The target was a peptidase, with the sequence: MAVEDRTSTVEGAAEGTATETLAAAESTEALAVRYSVAPGVRLKVRSGPGTQYQLIKVLPLGARVPINCQKPGEWVTGTYGTTNIWDNIANGQYVSDAYVNTGSDGYVAPRCA

The starting binder was a nanobody, numbered here sequentially along its chain: QVQLQESGGGLVQAGGSLRLSCAGSGRISDSYDMAWFRQAPGKEREFVSSIDSTGGSTVYRDSVKGRFTIARDNAANAVYLQMNSLKPEDTAVYYCAAIREGSKLAYWGQGTQVTVSS

Predicted complex (target, then binder):
Amino acid sequence: MAVEDRTSTVEGAAEGTATETLAAAESTEALAVRYSVAPGVRLKVRSGPGTQYQLIKVLPLGARVPINCQKPGEWVTGTYGTTNIWDNIANGQYVSDAYVNTGSDGYVAPRCA
Amino acid sequence: QVQLQESGGGLVQAGGSLRLSCAGSGRISDSYDMAWFRQAPGKEREFVSSIDSTGGSTVYRDSVKGRFTIARDNAANAVYLQMNSLKPEDTAVYYCAAIREGSKLAYWGQGTQVTVSS
């Protein structure tokens, strides 16, 4: 299996998400912002902020991730530059920000504790 | 805006020591995390060590832990890499890098050659 389909786990993507519900859902408690992973990259998810932490999984091409908090760790050179920022995308799951398109050269989420 | 210059490289025999320095022409003393990278011929540039803007947090590549020490002197606007117990596999061009905390934009020095003969 080369790639399983998290776009279909988002299954409503082609349908429910592109719907006209935008107007109704645009409250101040809108869903958490998600950021695209760099084109052509299957981004590795680690148990901590470095490549020596256990590899948990590999995100499929075209993945989008939330950023719960950010913390410094191992310096990584990636698509968007060289950085030591790592993004927490779920409990115990970290990716290097060097491959995440935040549109910012600084923090976009609180510092992790 | 930040310019970095490495110095202190040279030829040394295995088991010897060198101290690399990285001097900044910009304000690196208060807002920048600093790192050393190295690149051997025909290999990818690899992380060696880093130190945060305050000097309180340091990170080392496993293969240099216990042999290399990174330090910063914010008053002198400089970062140092003390390299002890040098091995032939430490031979590389060593680069200093600076990044504003939380930034994806790094500034790089020109590099300094370290050659460890057996």

No affinity was measured, and every structure and outcome described here is a computed prediction.

The first step applied D33N+I99V+G102R to the starting design, and the variant underperformed in silico. In CDR1 an acid became its neutral amide, while in CDR3 an isoleucine was shortened and a glycine gave way to a long, positively charged side chain. Neither design could be placed reliably on the target, so no contacts explained the loss, and it could not be assigned to any one change. The starting design remained the incumbent.

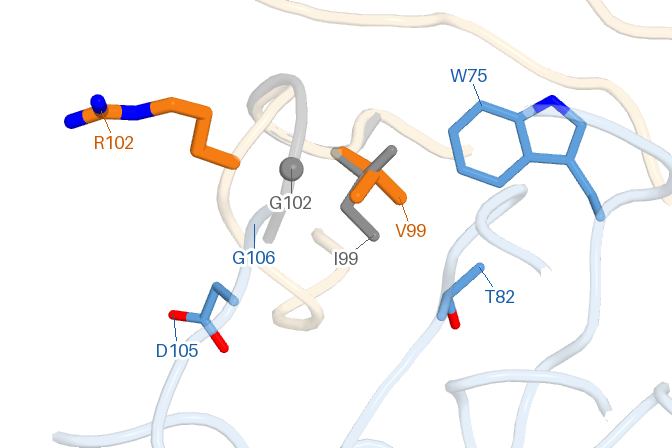
G102R and I99V near target W75, T82, D105 and G106, with the old binder overlaid on the new pose, old side chains in gray, new ones in orange and target residues in blue. Here and below, any dashes link polar atoms that lie close in one sampled model; the text follows the consensus of the predictions, so the two can differ.

With A97M+G102N+S103V, predicted affinity decreased. All three changes enlarged small CDR3 residues, and together they would be expected to leave the loop bulkier and less flexible. The binding mode was uncertain both before and after, however, so there was no evidence of a particular clash, and the set was discarded.

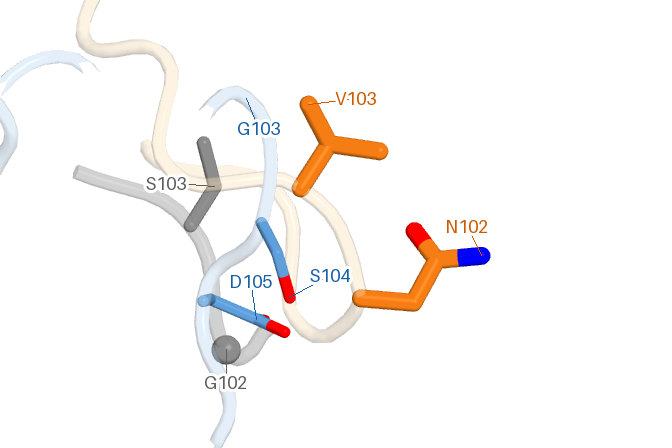
G102N and S103V near target G103, S104 and D105, with the old binder overlaid on the new pose.

E101Q, tried alone, gave a poorer predicted binder than the incumbent. Glutamine kept the length of this CDR3 glutamate and could still form hydrogen bonds, but it lacked the negative charge. The result suggested that the charge was useful, although the models were too uncertain to identify a partner for it.

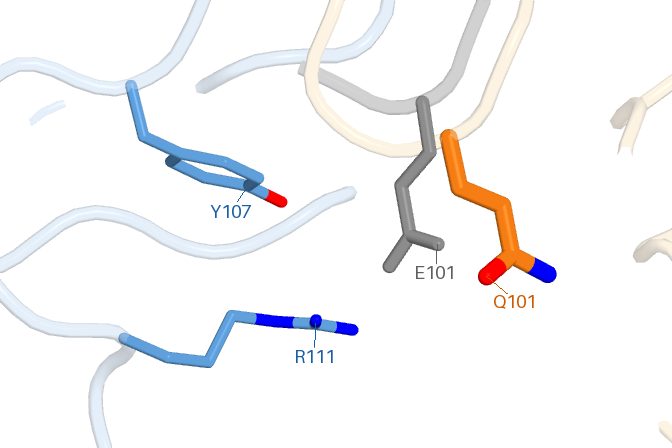
E101Q in the binder, shown with target Y107 and R111.

The next change, K104V, lowered predicted affinity. It replaced a flexible, positively charged CDR3 lysine with a short, branched hydrophobic residue, giving up both reach and the capacity for a salt bridge. With no dependable model of either complex, it was unclear which property mattered. The lysine stayed.

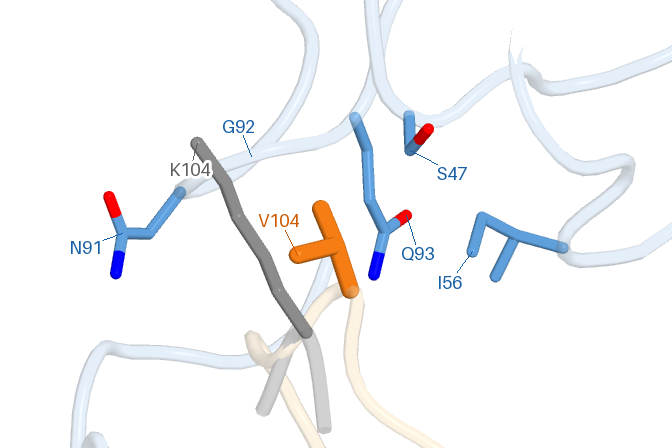
K104V with target S47, I56, N91, G92 and Q93, the old binder overlaid on the new pose.

A97L underperformed the incumbent in silico. At the base of CDR3, leucine offered more hydrophobic surface than alanine but also demanded more room. The position may have been too confined for it, though the unresolved binding mode left that idea untested.

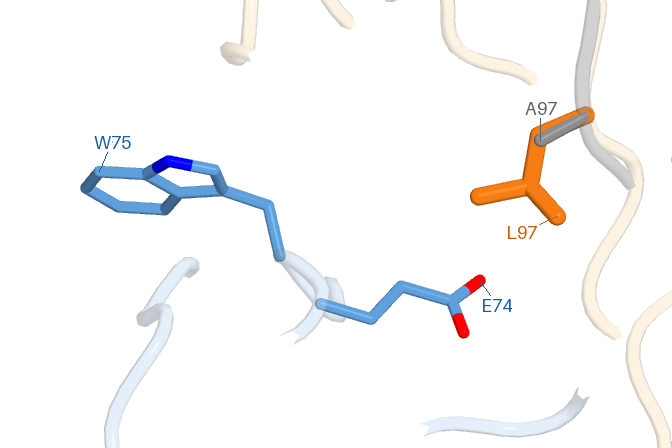
A97L beside target E74 and W75, with the old binder overlaid on the new pose.

For S103L, predicted affinity fell. A small CDR3 residue with a hydroxyl was exchanged for a larger one with no side-chain hydrogen bonding. The binder still had no well-defined position on the target, so contacts offered no explanation, and the starting design remained in place.

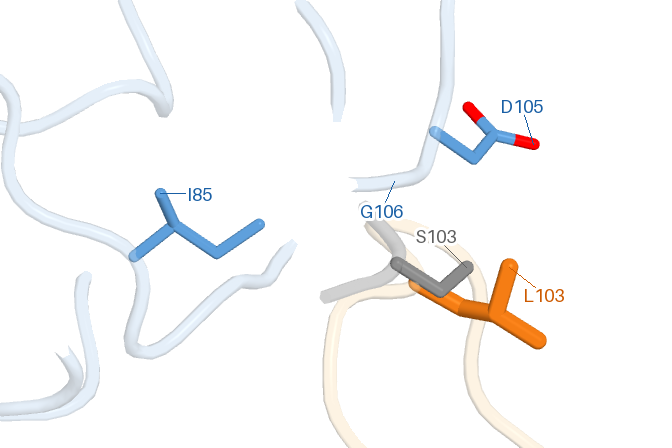
S103L in the binder, shown with target I85, D105 and G106.

I99V on its own produced a better predicted binder and became the incumbent. Valine kept the branched, hydrophobic character of isoleucine while being shorter by one carbon. The complex now took on a well-defined arrangement, with V99 of CDR3 resting against target W75. A plausible reading was that the smaller side chain let the broad tryptophan ring settle against the binder. The same change had been part of the unsuccessful first step, which suggested that D33N, G102R or both had masked its benefit.

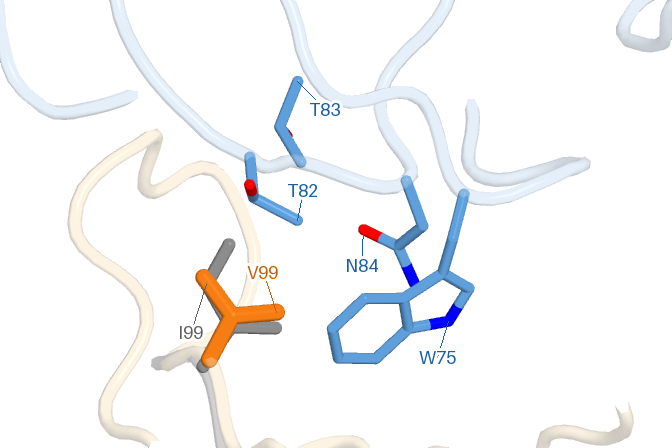
I99V in the binder, shown with target W75, T82, T83 and N84.

On this new background, E101Q decreased predicted affinity. In the incumbent, binder E101 formed a salt bridge with target R111, and it both lay against and hydrogen-bonded to target Y107. With glutamine, the binding mode became uncertain. A neutral amide could not supply the charge pairing with arginine, which probably helped hold CDR3 in place in this design. The glutamate was retained.

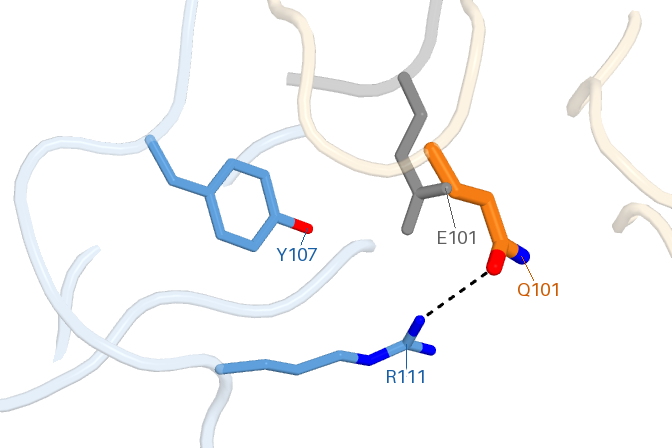
E101Q in the binder, drawn with target Y107 and R111.

V99M underperformed the incumbent by a wide margin in silico. The valine had sat against target W75, whereas the methionine variant could not be positioned with any certainty. Both residues were hydrophobic, so size and shape were the likelier cause. Valine had now outranked both isoleucine and methionine, consistent with a snug space beside the tryptophan that suited a compact side chain.

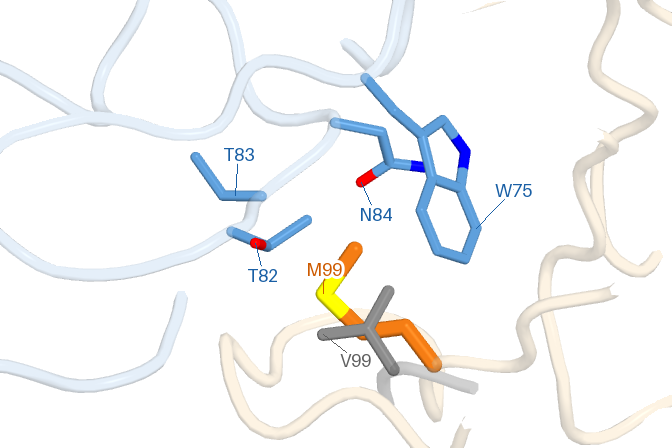
V99M in the binder, shown with target W75, T82, T83 and N84.

D33S made a much poorer predicted binder. The CDR1 aspartate had been hydrogen-bonded to target N84, and without it no clear binding mode remained. Serine could also form hydrogen bonds, but its shorter, uncharged side chain may have been unable to reach the asparagine or to hold it as firmly as a carboxylate. D33 was kept.

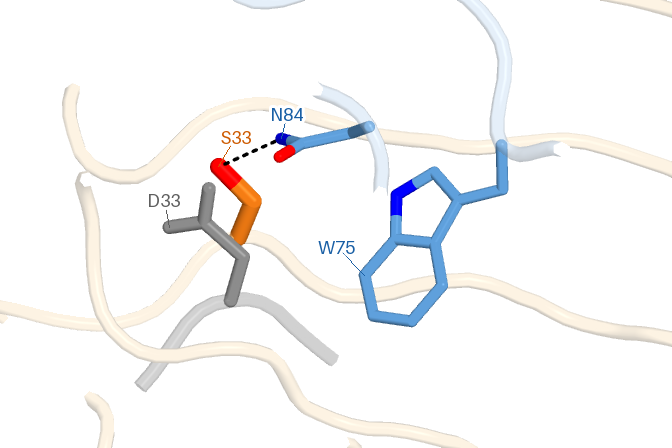
D33S in the binder, shown with target W75 and N84.

Predicted affinity dropped sharply with A35W. This CDR1 alanine had touched target W75, and the variant lost the incumbent's defined arrangement. Although aromatic rings can stack favorably, a tryptophan here probably filled the space that the target's own tryptophan needed. The alanine appeared to be valuable for the room it left.

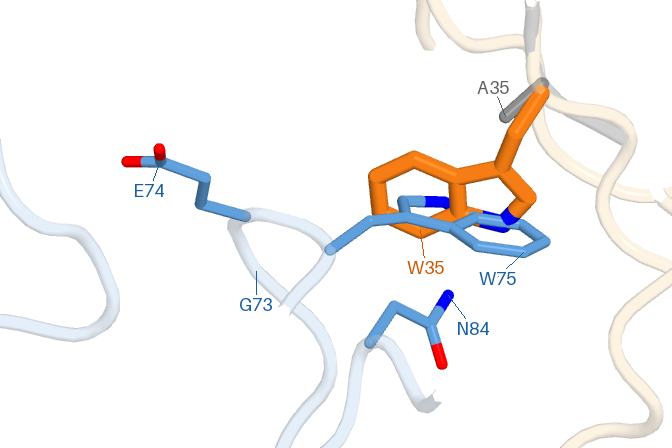
A35W with target G73, E74, W75 and N84, the variant overlaid on the earlier design's pose.

G102Q led to a large decrease in predicted affinity. The CDR3 glycine had only grazed target I85, D105, G106 and Y107, yet replacing it left the complex poorly determined. Glycine permits close backbone approach and conformations that other residues disfavor, and either property could have been needed here. The result was consistent with the earlier combinations containing G102R and G102N, and it showed that a residue with faint contacts could still be hard to replace.

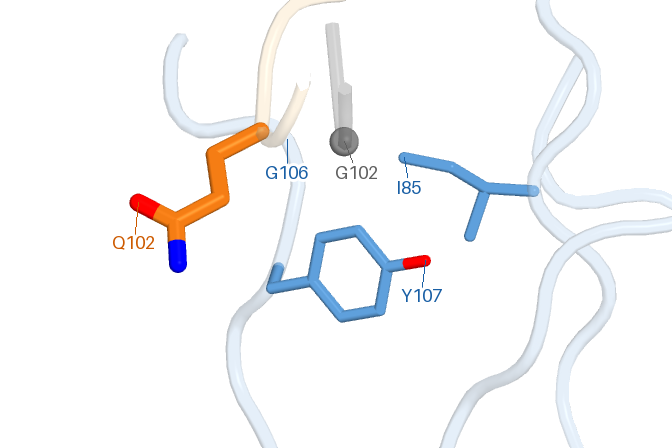
G102Q in the binder, shown with target I85, G106 and Y107.

The combination G56S+E101Q+A106I strongly outperformed the incumbent in silico and replaced it. In CDR2, position 56 made no persistent contact with the target as either glycine or serine. In CDR3, Q101 gave up the glutamate's salt bridge and its contacts with target Y107, but it hydrogen-bonded to target R111. Binder A106 had touched target T82, and the larger isoleucine kept that contact while also reaching W75.

Other contacts shifted as well. Binder V59 came to lie against target E74, and the backbone of binder G102 formed a hydrogen bond with that of target Y107. Binder K104 left target Y80 and gained contact with I85, while binder S103 lost its backbone hydrogen bond to target T83 and its hydrogen bond to D105. Better hydrophobic enclosure of W75 by I106 was a plausible source of the gain, especially as E101Q alone had been unfavorable on both earlier backgrounds. Neither A106I nor G56S was tested separately, however, so the credit belonged to the set.

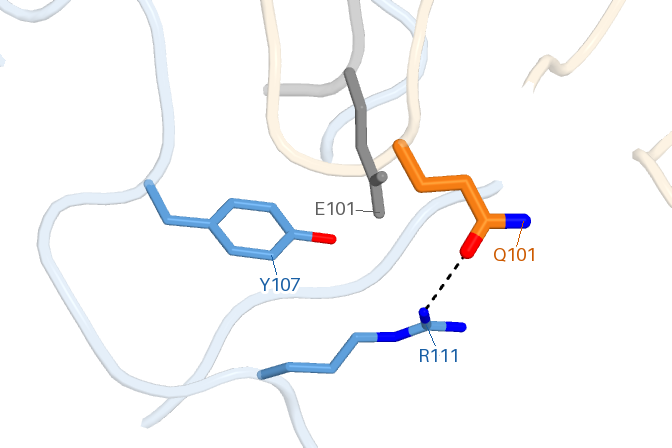
The E101Q change in the binder, shown with target Y107 and R111.

Q101D increased predicted affinity and was carried forward with the rest of the incumbent. Where glutamine had offered a hydrogen bond to target R111, aspartate formed a salt bridge with it, restored the hydrogen bond to target Y107, and nestled against P72 and R111. An acid had thus outranked glutamine in every isolated comparison at this position, pointing to charge complementarity with the arginine. Whether aspartate was preferable to glutamate remained open, since the two were never compared on the same background.

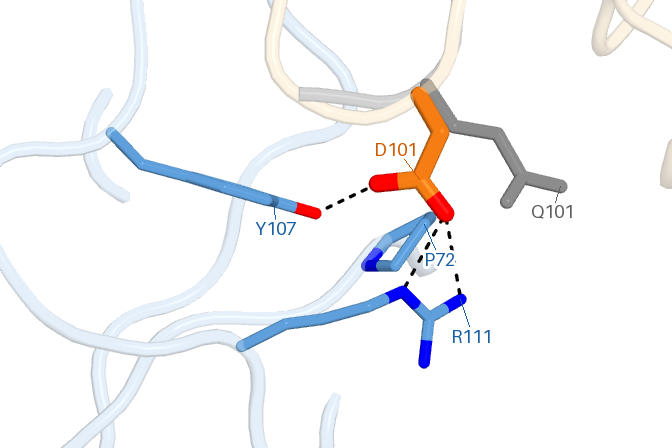
Q101D in the binder, shown with target P72, Y107 and R111.

D33R+A35Q+D101K yielded a far poorer predicted binder, which met the target in a different pose. Binder position 33 traded its hydrogen bond to target N84 for contact with G81. Position 35 left target W75 and hydrogen-bonded to the backbone of T79. K101 merely brushed target D105, having lost the aspartate's interactions with P72, Y107 and R111. In the old arrangement, the lysine would probably have been repelled by R111 and the glutamine would have crowded W75, but their separate effects could not be established. The incumbent was unchanged.

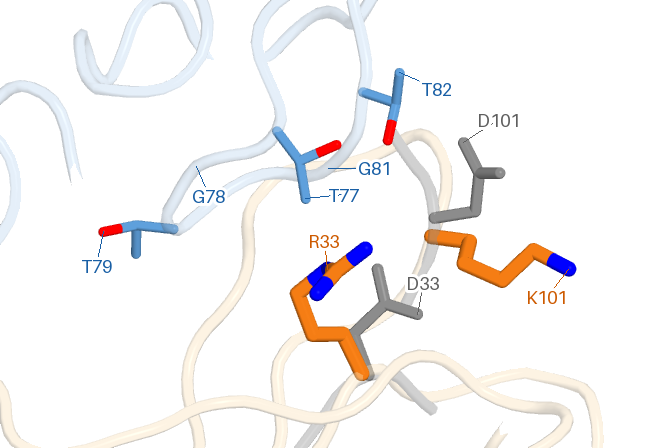
D33R and D101K with target T77, G78, T79, G81 and T82, the old binder overlaid on the new pose.

With A98W+V99M+I106Y, predicted affinity decreased steeply. In the incumbent, binder A98 had lightly touched target W75, V99 had rested against it, and I106 had contacted both W75 and T82. After all three were enlarged, no reliable complex emerged. Overcrowding around the tryptophan was a likely cause, but V99M had already been very unfavorable alone, so this step said little about either aromatic change individually. The set was rejected.

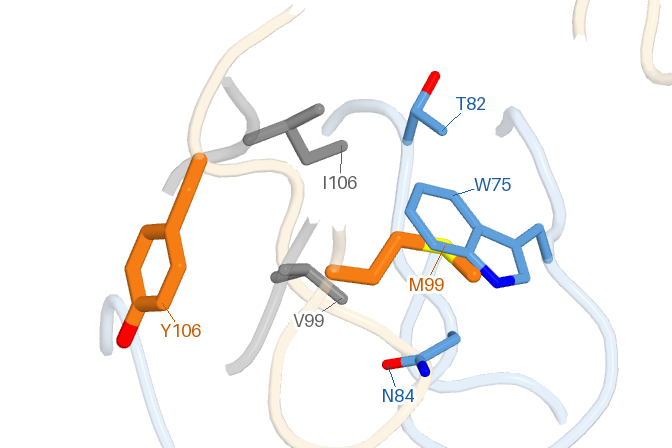
V99M and I106Y with target W75, T82 and N84, the variant overlaid on the earlier design's pose.

The best design overall carried G56S+I99V+E101D+A106I relative to the start. It was a far better predicted binder than the starting nanobody and had a confidently modelled interface. Its sequence was: QVQLQESGGGLVQAGGSLRLSCAGSGRISDSYDMAWFRQAPGKEREFVSSIDSTGSSTVYRDSVKGRFTIARDNAANAVYLQMNSLKPEDTAVYYCAAVRDGSKLIYWGQGTQVTVSS

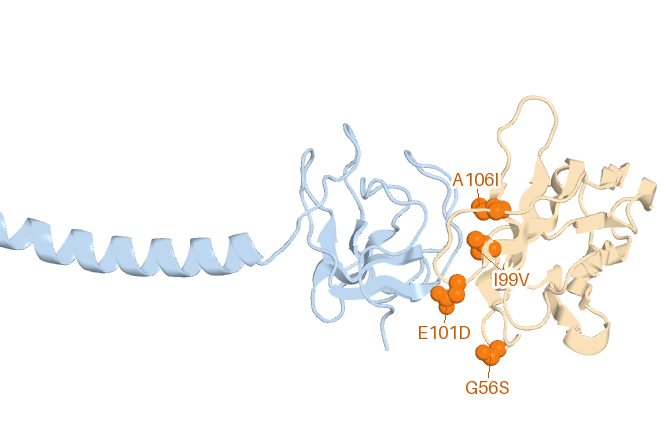
The whole final complex, with the target in pale blue, the binder in pale orange and side chains that differ from the start as orange spheres.

Taken together, the predictions favored a binder that cradled target W75 in a close-fitting, mostly hydrophobic pocket. This was lined by binder A35, S50, A97, V99 and I106 and the framework residues F37 and F47, with F37 and I106 also touching target T82 and V59 lying against neighboring E74. Alanine was preferred at 35 and a compact valine at 99, while isoleucine at 106 belonged to a strongly favorable combination.

Around this pocket, the predictions favored an acid at binder position 101 to engage target R111 and Y107, and aspartate at 33 to hydrogen-bond to target N84. Glycine suited position 102, where the binder's backbone paired with that of Y107. Binder K104 formed a salt bridge with target D97, lay against T83, I85 and D105, and shared a backbone hydrogen bond with D105, supporting a long, positive side chain there. The changes to avoid, on this computed evidence, were added bulk at 35 or 99, a side chain at 102, and loss of the acid at 33 or 101.